A phenylalanine stands out from a helix at the binding site, with leucines and isoleucines nearby and charged residues around the edges. It belongs to our target, a putative zinc ribbon domain-containing protein from Sebaldella, and our binder is an antibody Fv.

Target sequence: MAEKICQSCAMTLNEEKYHGTNNDGSKNEDYCIFCFKDGDFTYEITMNEMVDKGIDFLKRFGGLNDKNREGIREILNIMYSGLKRWIE

Starting design: VH: EVQLVESGGGLVQPGGSLRLSCAASGFTALFAAIHWVRQAPGKGLEWIGEIVPFFGLINVHEKFKDRFTISVDKAKNSAYLQMNSLRAEDTAVYYCTRFEWPPPFPGEFNVWGQGTLVTVSS VL: DIQLTQSPSSLSASVGDRVTITCRASESLSFEDINYLQWYQQKPGKAPKLLIYAGSFLDSGVPSRFSGSGSGTDFTLTISSLQPEDFATYYCQQLLPIATFGQGTKLEIK

A model of the two together, with the target as the first chain:
């Protein structure tokens, strides 16, 4: 099985401390602590906005260029659209 | 409890080659990067380059790009630093370090390996 | 490359002292409300340990006597009450776009 990832932001969920919390304070198995607290999402954002922020992140680290940007955007669209938060 | 483990360091003659390995997890993470950083004895930290394993995005500092390359083998969960035409000034402890910075958060989840010593000497 | 200059290069202090270390960047490290500046602690023979990310956020498990502040080109690491285990070398690092480190600040016991 692949590593667990946050079903909102795709953050790696390898450790207990990174899991979000349900309304009753228990560990949420799907979402990270930054995305999900006390049974609710901590922020409102569209999936398209998440993809745009992902592209901006990758621009910071180099290697992203005009030739590969749209392919990477499509990969991000596909990946996010498969996460529980973004499934229609 | 995830740790990065460097290996492949050792004694090598000037002009030689050496490949360092960094065993790591998280190669399926969209927004994780593996960096190579070195530290010569008694000196500060020097960034060499990085790879974003999921997308295969590589950036090596201009100082090193003619002699050093970075690669990944996702099947082995390993990143590599290939060093060619080694010189005495390349003697250092070489670290790999993993960052994860998932937007939109300013968080950075950072792990360092223990380092592997490379000695370039006649 | 963005140049990072730390001040001071070395510092002697006593347990209980308040210590301030600065990192000045040759260009702004602030982009879209994020400061791309980290602080690390390194003890001899050990890998660096992240203390502060994004200028001011404490990494998990870092004691609250450590704090980071600043924006743009000027950043500060503060230790409010120095402890014996805090004697180490401290580095700032920027990630915009090529990662670089400051030259380090060695904090020694007086």
């Amino acid at each position: 099985m692949a590593e667990k990832i946050c079903q909102s932001c795709a953050m790696t969920l390898n450790e207990e401390k990174y899991h979000g919390t349900n309304n009753d304070g228990s560990k949420n198995e799907d979402y990270c602590i930054f995305c999900f607290k006390d049974g609710d999402f901590t922020y409102e954002i569209t999936m398209n906005e998440m993809v745009d922020k992902g592209i901006d992140f990758l621009k910071r680290f180099g290697g992203l260029n005009d030739k590969n940007r749209e392919g990477i955007r499509e990969i991000l669209n596909i990946m996010y659209s498969g996460l529980k938060r973004w499934i229609e | 409890e995830v740790q990065l483990v460097e290996s492949g360091g050792g004694l090598v003659q000037p002009g030689g080659s050496l490949r360092l390995s960094c065993a790591a997890s998280g190669f399926t993470a969209l927004f994780a990067a593996i960096h190579w950083v070195r530290q010569a004895p008694g000196k500060g930290l020097e960034w060499i380059g990085e790879i974003v394993p999921f997308f295969g995005l590589i950036n090596v500092h201009e100082k090193f790009k003619d002699r050093f390359t970075i690669s990944v083998d996702k099947a082995k969960n390993s990143a590599y630093l290939q060093m060619n035409s080694l010189r005495a000034e390349d003697t250092a402890v070489y670290y790999c370090t993993r960052f994860e910075w998932p937007p939109p958060f300013p968080g950075e989840f950072n792990v360092w390996g223990q380092g592997t010593l490379v000695t370039v000497s006649s | 490359d963005i140049q990072l200059t730390q001040s001071p290069s070395s510092l002697s202090a006593s347990v209980g002292d308040r210590v301030t270390i600065t990192c000045r960047a040759s260009e702004s490290l602030s982009f879209e409300d994020i400061n791309y500046l980290q602080w690390y602690q390194q003890k001899p023979g050990k890998a660096p340990k992240l203390l502060i990310y994004a200028g001011s956020f404490l990494d998990s498990g870092v004691p609250s006597r450590f704090s980071g502040s600043g924006s743009g080109t000027d950043f500060t690491l503060t230790i409010s009450s120095l402890q014996p285990e805090d004697f180490a070398t401290y580095y700032c690092q920027q990630l915009l776009p090529i990662a670089t480190f400051g030259q380090g600040t060695k904090l020694e016991i007086k």

All structures here are models, and every verdict on binding is predicted from them, not measured. H: and L: mark the antibody's heavy and light chains, each numbered sequentially, and unprefixed residues, such as that phenylalanine, Phe57, are the target's. Each trial is compared with the working design, the best so far, and its mutations are kept only if they improve on it.

## Trial 1

What happens if we change H:phenylalanine 31 to tyrosine and H:glutamate 100 to glutamine?

Prediction: Computed binding goes down sharply. In the working design, H:Phe31 in CDR-H1 lies against Gly54, Phe57 and Leu76, while H:Glu100 in CDR-H3 hydrogen-bonds to Thr12 and its backbone. The variant cannot be placed reliably, so we cannot tell which contact suffers.

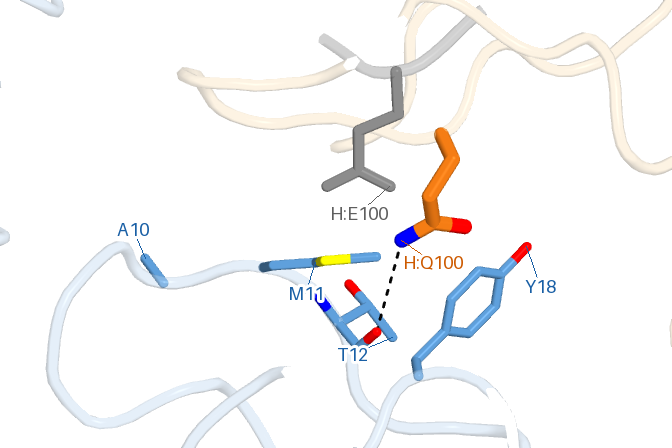
H:glutamate 100 to glutamine near Ala10, Met11, Thr12 and Tyr18, with the old side chain gray, the new one orange and target residues blue. The close-ups each come from a single predicted structure, whose polar contacts are dashed; the discussion ignores those that don't recur across predictions.

## Trial 2

How about H:phenylalanine 31 to isoleucine, with L:serine 60 to glycine?

Prediction: A large predicted loss. H:Ile31 leaves the helical patch and only grazes Ala10 and Thr12, and the antibody shifts. L:60 brushes Lys17 either way. A branched side chain probably substitutes poorly for the flat ring.

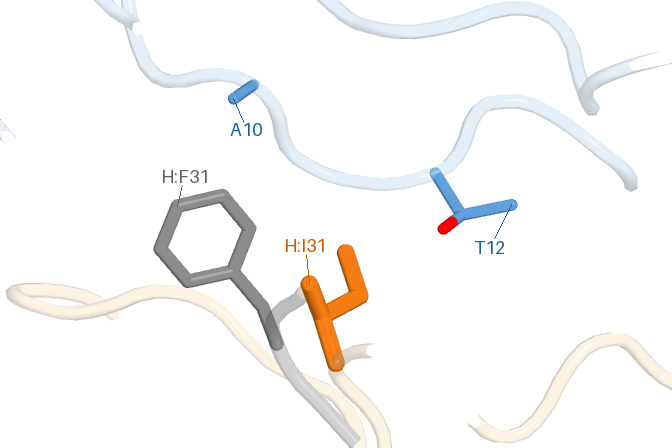
H:phenylalanine 31 to isoleucine near Ala10 and Thr12, the old binder overlaid on the new pose.

## Trial 3

What follows from H:glycine 26 to asparagine and H:leucine 57 to asparagine?

Prediction: The calculation disfavors the pair. H:Asn26 still hydrogen-bonds to Glu3, but H:Asn57 in CDR-H2 keeps only Gly63, giving up Leu58 and Ile72. A polar amide likely suits those hydrocarbon neighbors less well than leucine does.

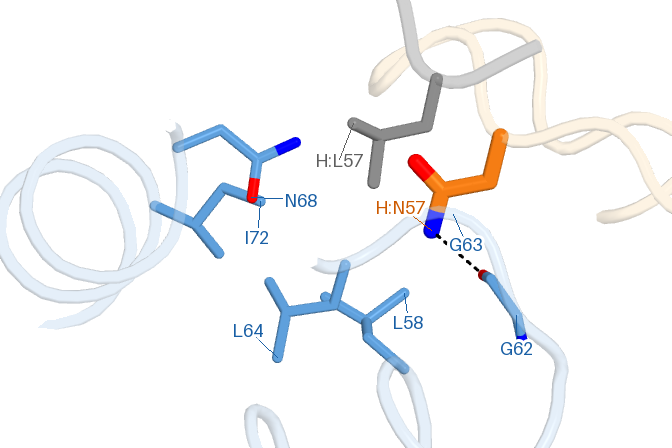
H:leucine 57 to asparagine among Leu58, Gly63 and Ile72.

## Trial 4

Within CDR-H3, what do H:proline 103 to valine and H:phenylalanine 105 to arginine do?

Prediction: Computed binding goes down. H:Val103 keeps Lys53 but loses Phe57, and H:Arg105 keeps Phe34 but loses Tyr43. The antibody moves, taking H:Phe31 off Gly54 and Phe57. Losing proline's rigidity may reshape the loop.

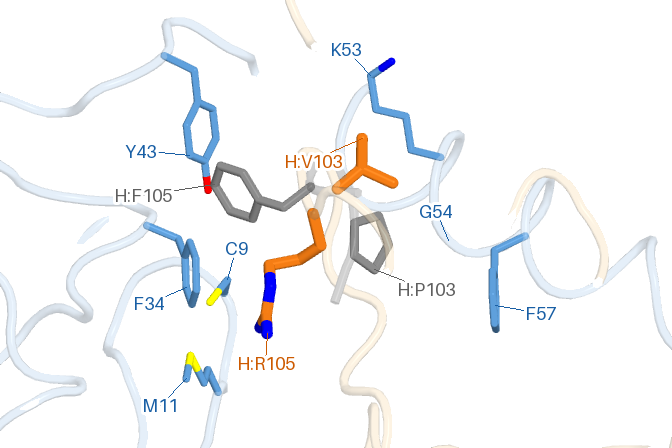
H:proline 103 to valine and H:phenylalanine 105 to arginine, with Phe34, Tyr43, Lys53 and Phe57.

## Trial 5

Suppose we change H:proline 104 to isoleucine and L:tyrosine 36 to glutamine?

Prediction: Computed binding holds about level. H:Ile104 adds Ile45 to proline's contacts with Tyr43, Met50 and Lys53, while L:Gln36 in CDR-L1 only skims Arg60, where the tyrosine rested. The two effects may cancel.

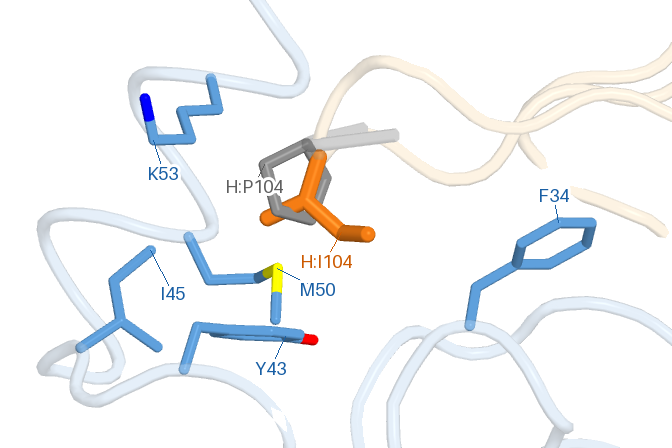
H:proline 104 to isoleucine beside Tyr43, Ile45, Met50 and Lys53.

## Trial 6

What comes of H:phenylalanine 31 to leucine and H:phenylalanine 105 to methionine?

Prediction: The pair is strongly disfavored. H:Leu31 finds no lasting contact, H:Met105 trades Tyr43 for Met11, and the pose changes. Together with trial 2, this suggests that hydrophobicity alone is not enough at H:31.

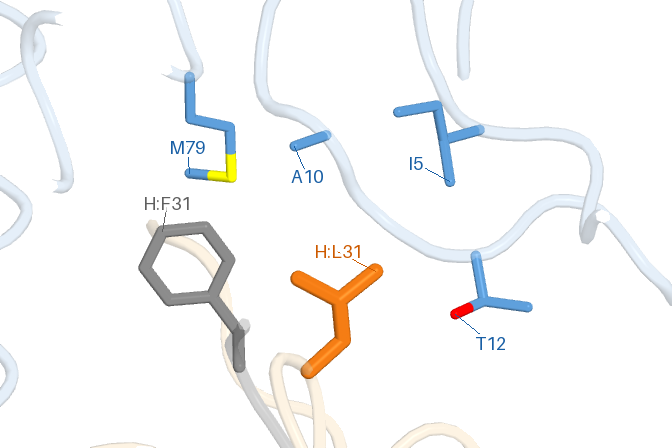
H:phenylalanine 31 to leucine near Ile5, Ala10, Thr12 and Met79, the old binder overlaid on the new pose.

## Trial 7

What about H:phenylalanine 109 to leucine and L:proline 97 to aspartate?

Prediction: Computed binding goes up, and both mutations enter the working design. H:Leu109 in CDR-H3 keeps Tyr18 and releases Met11. L:Asp97 in CDR-L3, like the proline, only grazes Arg60. Opposite charges could help, but no salt bridge appears, and the contacts leave the gain unexplained.

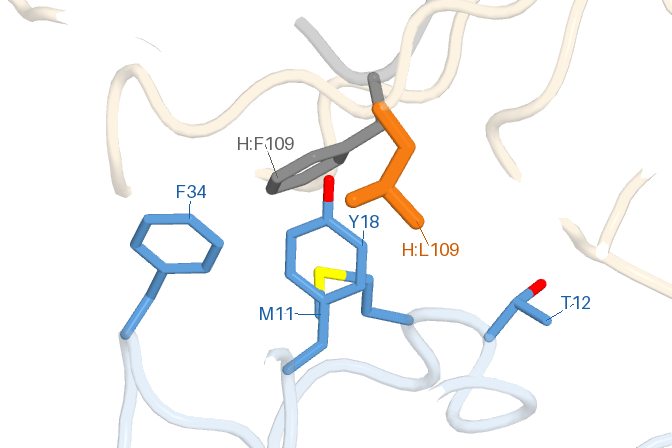
H:phenylalanine 109 to leucine beside Met11 and Tyr18.

## Trial 8

How does the design respond to H:proline 104 to threonine and L:tyrosine 36 to phenylalanine?

Prediction: Computed binding falls steeply. H:Thr104 leaves Tyr43, Ile45, Met50 and Lys53, L:Phe36 loses Arg60, and the antibody settles differently. A small polar residue may fit that largely hydrophobic patch badly, though the missing tyrosine hydroxyl could also matter.

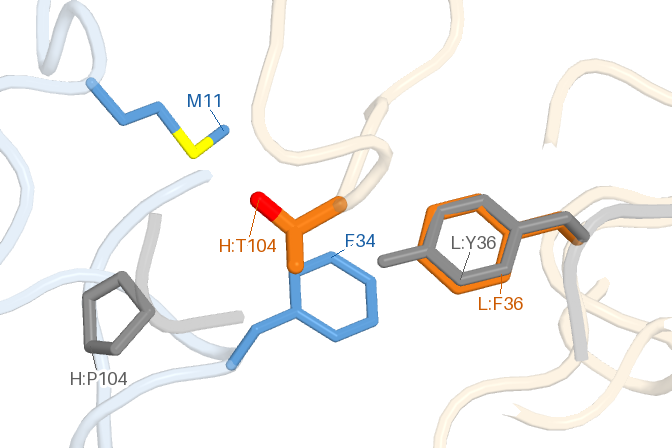
H:proline 104 to threonine and L:tyrosine 36 to phenylalanine, with Met11 and Phe34, the old binder overlaid on the new pose.

## Trial 9

What if we change H:leucine 30 to phenylalanine and H:leucine 109 to methionine?

Prediction: The predicted loss is large. H:Leu30 in CDR-H1 had rested on Leu76 and Met79, and H:Leu109 on Tyr18, but neither replacement holds a contact. In the shifted pose, H:Phe31 also loses Gly54 and Phe57. A ring may be too bulky at H:30.

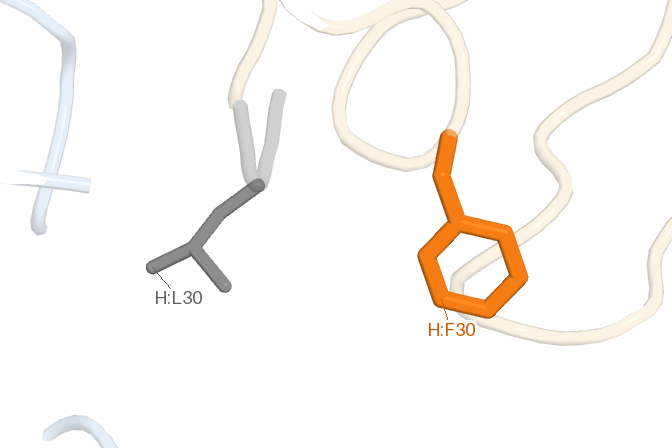
H:leucine 30 to phenylalanine, the old binder overlaid on the new pose, with no target residue close enough to draw.

## Trial 10

Where does H:proline 104 to isoleucine lead when paired with L:leucine 95 to arginine?

Prediction: To a large drop in computed binding. H:Ile104 keeps most of proline's neighbors. L:Arg95 in CDR-L3 retains a backbone hydrogen bond to Arg60 but puts one positive charge beside another. Repulsion is the likelier cause, since H:Ile104 was tolerated in trial 5.

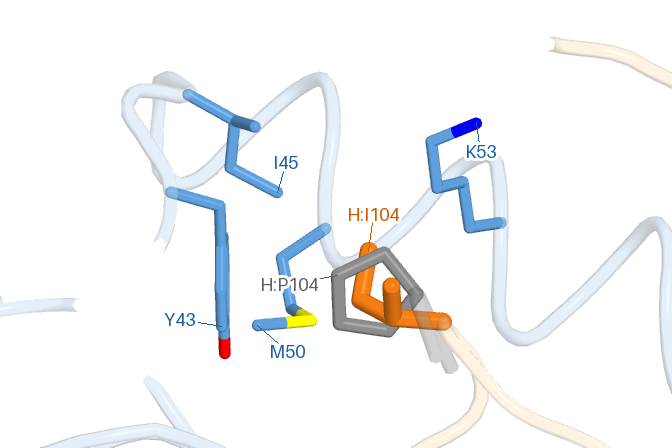
H:proline 104 to isoleucine with Tyr43, Ile45, Met50 and Lys53.

## Trial 11

What should we expect from H:leucine 30 to tyrosine and H:phenylalanine 105 to tyrosine?

Prediction: The calculation strongly disfavors them. The original residues touch Leu76 and Met79 (H:30) and Cys9, Phe34 and Cys35 (H:105), but the variant has no dependable pose. Crowding at H:30 would fit trial 9, though we cannot confirm it.

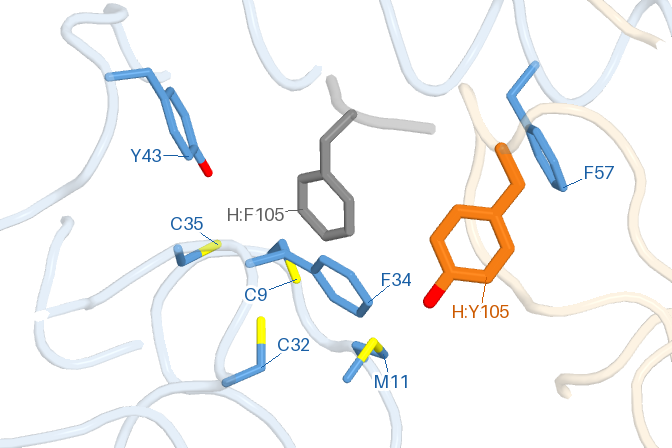
H:phenylalanine 105 to tyrosine near Cys9, Phe34 and Cys35, the variant overlaid on the earlier pose.

## Trial 12

What is the effect of H:tryptophan 101 to serine with H:phenylalanine 105 to arginine?

Prediction: Computed binding is essentially unchanged. H:Ser101 still touches Phe57. H:Arg105 leaves Cys9 and Cys35 but lies against Phe34 and Tyr43 and hydrogen-bonds to the Phe34 backbone. Neither ring seems essential, which turns suspicion in trial 4 toward H:Val103.

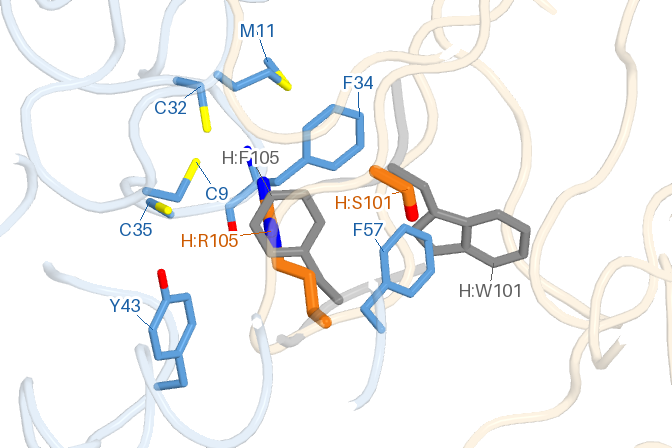
H:tryptophan 101 to serine and H:phenylalanine 105 to arginine, with Phe34, Tyr43 and Phe57.

## Trial 13

And H:alanine 29 to valine together with H:phenylalanine 31 to tyrosine?

Prediction: Computed binding drops a long way. The antibody shifts, H:Val29 loses alanine's light touch on Thr12, and H:Tyr31 ends up on Met1, away from the patch around Phe57. Added bulk may displace CDR-H1, but either mutation could be responsible.

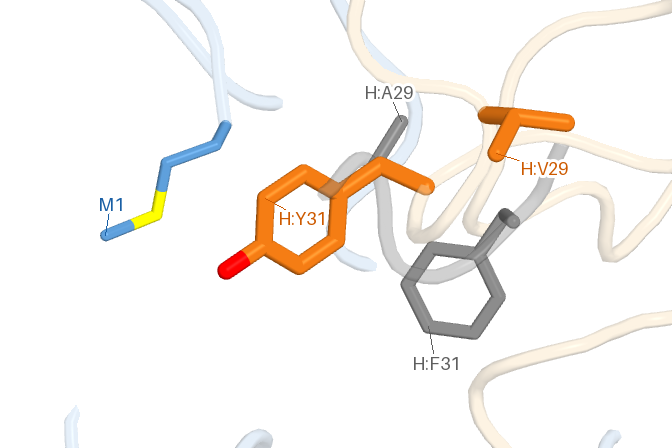
H:alanine 29 to valine and H:phenylalanine 31 to tyrosine, with Met1, the old binder overlaid on the new pose.

## Trial 14

How do H:leucine 30 to aspartate and L:tyrosine 53 to serine fare?

Prediction: Another large predicted loss. L:Ser53, in the framework, swaps a faint contact with Phe34 for a hydrogen bond to Tyr18. H:Asp30 abandons Leu76 and Met79, and the altered pose pulls H:Phe31 off Phe57. Burying a charge against those nonpolar residues would probably be costly.

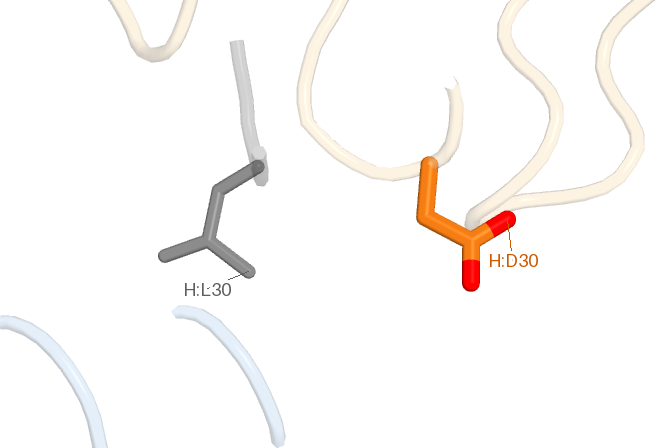
H:leucine 30 to aspartate, the old binder overlaid on the new pose, with no target residue within drawing range.

## Trial 15

What happens with H:leucine 30 to proline and H:glutamate 108 to tyrosine?

Prediction: The calculation favors the pair, and both join the working design. H:Pro30 keeps Met79 and trades Leu76 for Ala10, while the H:Phe27 and H:Thr28 backbones gain hydrogen bonds to Glu3. H:Tyr108 in CDR-H3 meets Tyr18 and Phe34, where glutamate had no lasting contact. A stiffer CDR-H1 and new aromatic packing may both contribute.

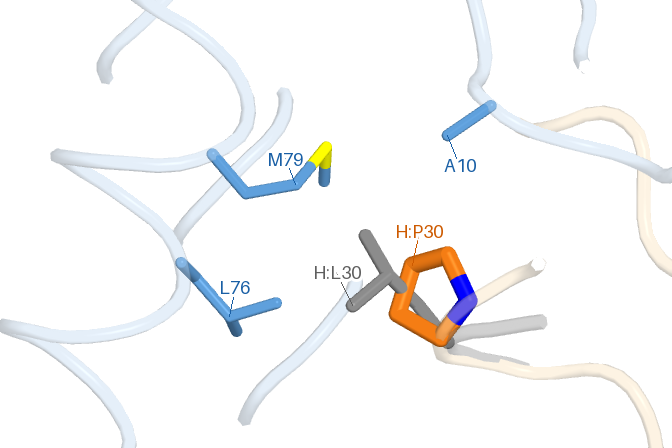
H:leucine 30 to proline beside Ala10, Leu76 and Met79.

## Trial 16

What if we change H:proline 104 to isoleucine and H:proline 106 to isoleucine?

Prediction: Computed binding goes down. Yet H:Ile104 adds Ile45 and Met50, and H:Ile106 grazes Phe34, where proline had no steady partner. The contacts do not account for the loss; perhaps removing both prolines loosens CDR-H3.

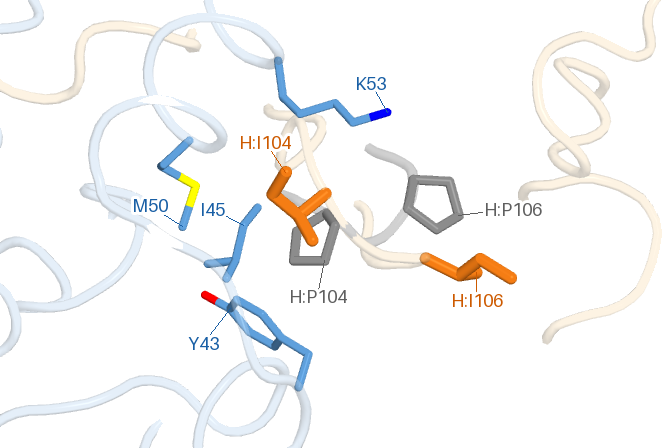
H:proline 104 to isoleucine and H:proline 106 to isoleucine, with Tyr43, Ile45, Met50 and Lys53.

## Trial 17

What do H:tyrosine 108 to valine and L:aspartate 97 to serine bring?

Prediction: No clear change in computed binding. H:Val108 only brushes Tyr18 and Phe34, though H:Pro106 picks up Tyr43 and H:Leu109 reaches Met11. L:Ser97 keeps the hydrogen bond to Arg60 that aspartate now makes through a backbone. Neither the ring nor the charge appears indispensable.

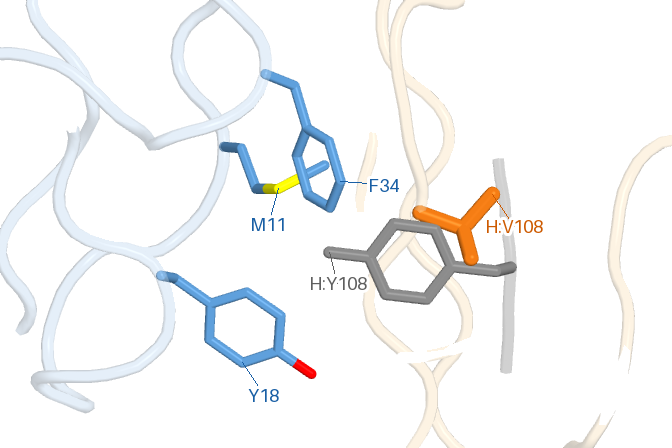
H:tyrosine 108 to valine near Met11, Tyr18 and Phe34.

## Trial 18

What results from H:phenylalanine 31 to tyrosine and L:phenylalanine 31 to tyrosine?

Prediction: Computed binding stays about the same. H:Tyr31 keeps Gly54, Phe57, Leu58 and Leu76 and adds a hydrogen bond to Tyr80, while L:31 has no steady contact either way. Tyrosine can therefore fit at H:31, so the losses in trials 1 and 13 may reflect the partner mutations or the earlier backgrounds.

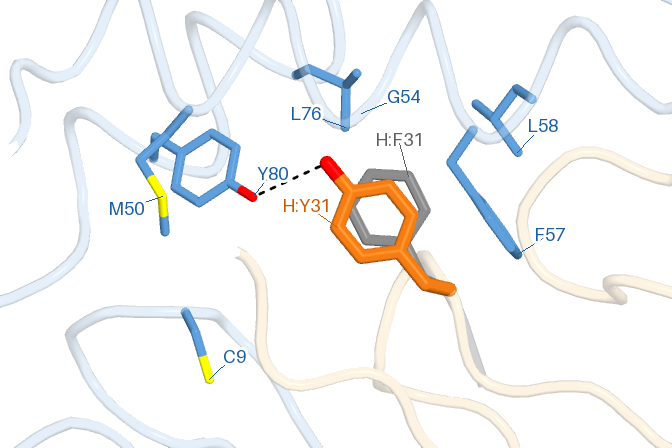
H:phenylalanine 31 to tyrosine among Gly54, Phe57, Leu58, Leu76 and Tyr80.

## What the target wants

The best design comes from trial 15. It carries H:Pro30, H:Tyr108, H:Leu109 and L:Asp97, and its computed binding is far above that of the start.

Final design: VH: EVQLVESGGGLVQPGGSLRLSCAASGFTAPFAAIHWVRQAPGKGLEWIGEIVPFFGLINVHEKFKDRFTISVDKAKNSAYLQMNSLRAEDTAVYYCTRFEWPPPFPGYLNVWGQGTLVTVSS VL: DIQLTQSPSSLSASVGDRVTITCRASESLSFEDINYLQWYQQKPGKAPKLLIYAGSFLDSGVPSRFSGSGSGTDFTLTISSLQPEDFATYYCQQLLDIATFGQGTKLEIK

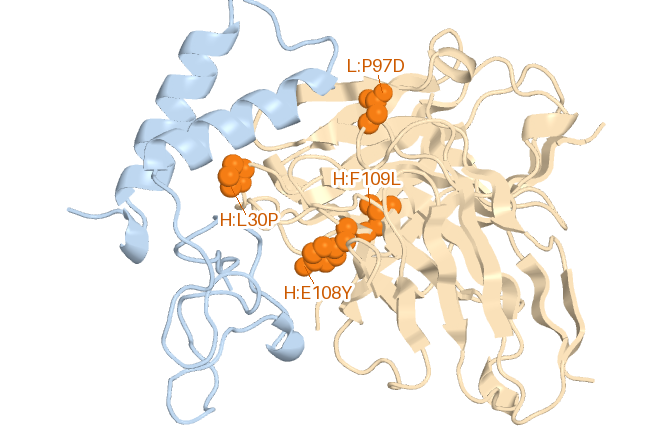
The final complex, target pale blue and binder pale orange, with side chains that differ from the start as orange spheres.

Because mutations came in pairs, lessons about single positions are inferences. The predictions favor an aromatic ring at H:31 against Gly54, Phe57, Leu58 and Leu76, and a compact nonpolar residue at H:30, proline or leucine, against Met79. Hydrophobic H:Phe55 and H:Leu57 cover Leu58 and its neighbors, while a proline-rich CDR-H3 spans Met11, Phe34, Tyr43 and Lys53. Around this core, H:Glu100 hydrogen-bonds to Thr12, the CDR-H1 backbone holds Glu3, and acidic residues meet Lys17, Lys53 and Arg60. There is more latitude at H:101, H:105, H:108 and L:97.

The predictions argue against aliphatic replacements at H:31, aromatic or acidic residues at H:30, small polar residues at H:57 and H:104, stripping several prolines from CDR-H3, and placing a positive charge beside Arg60.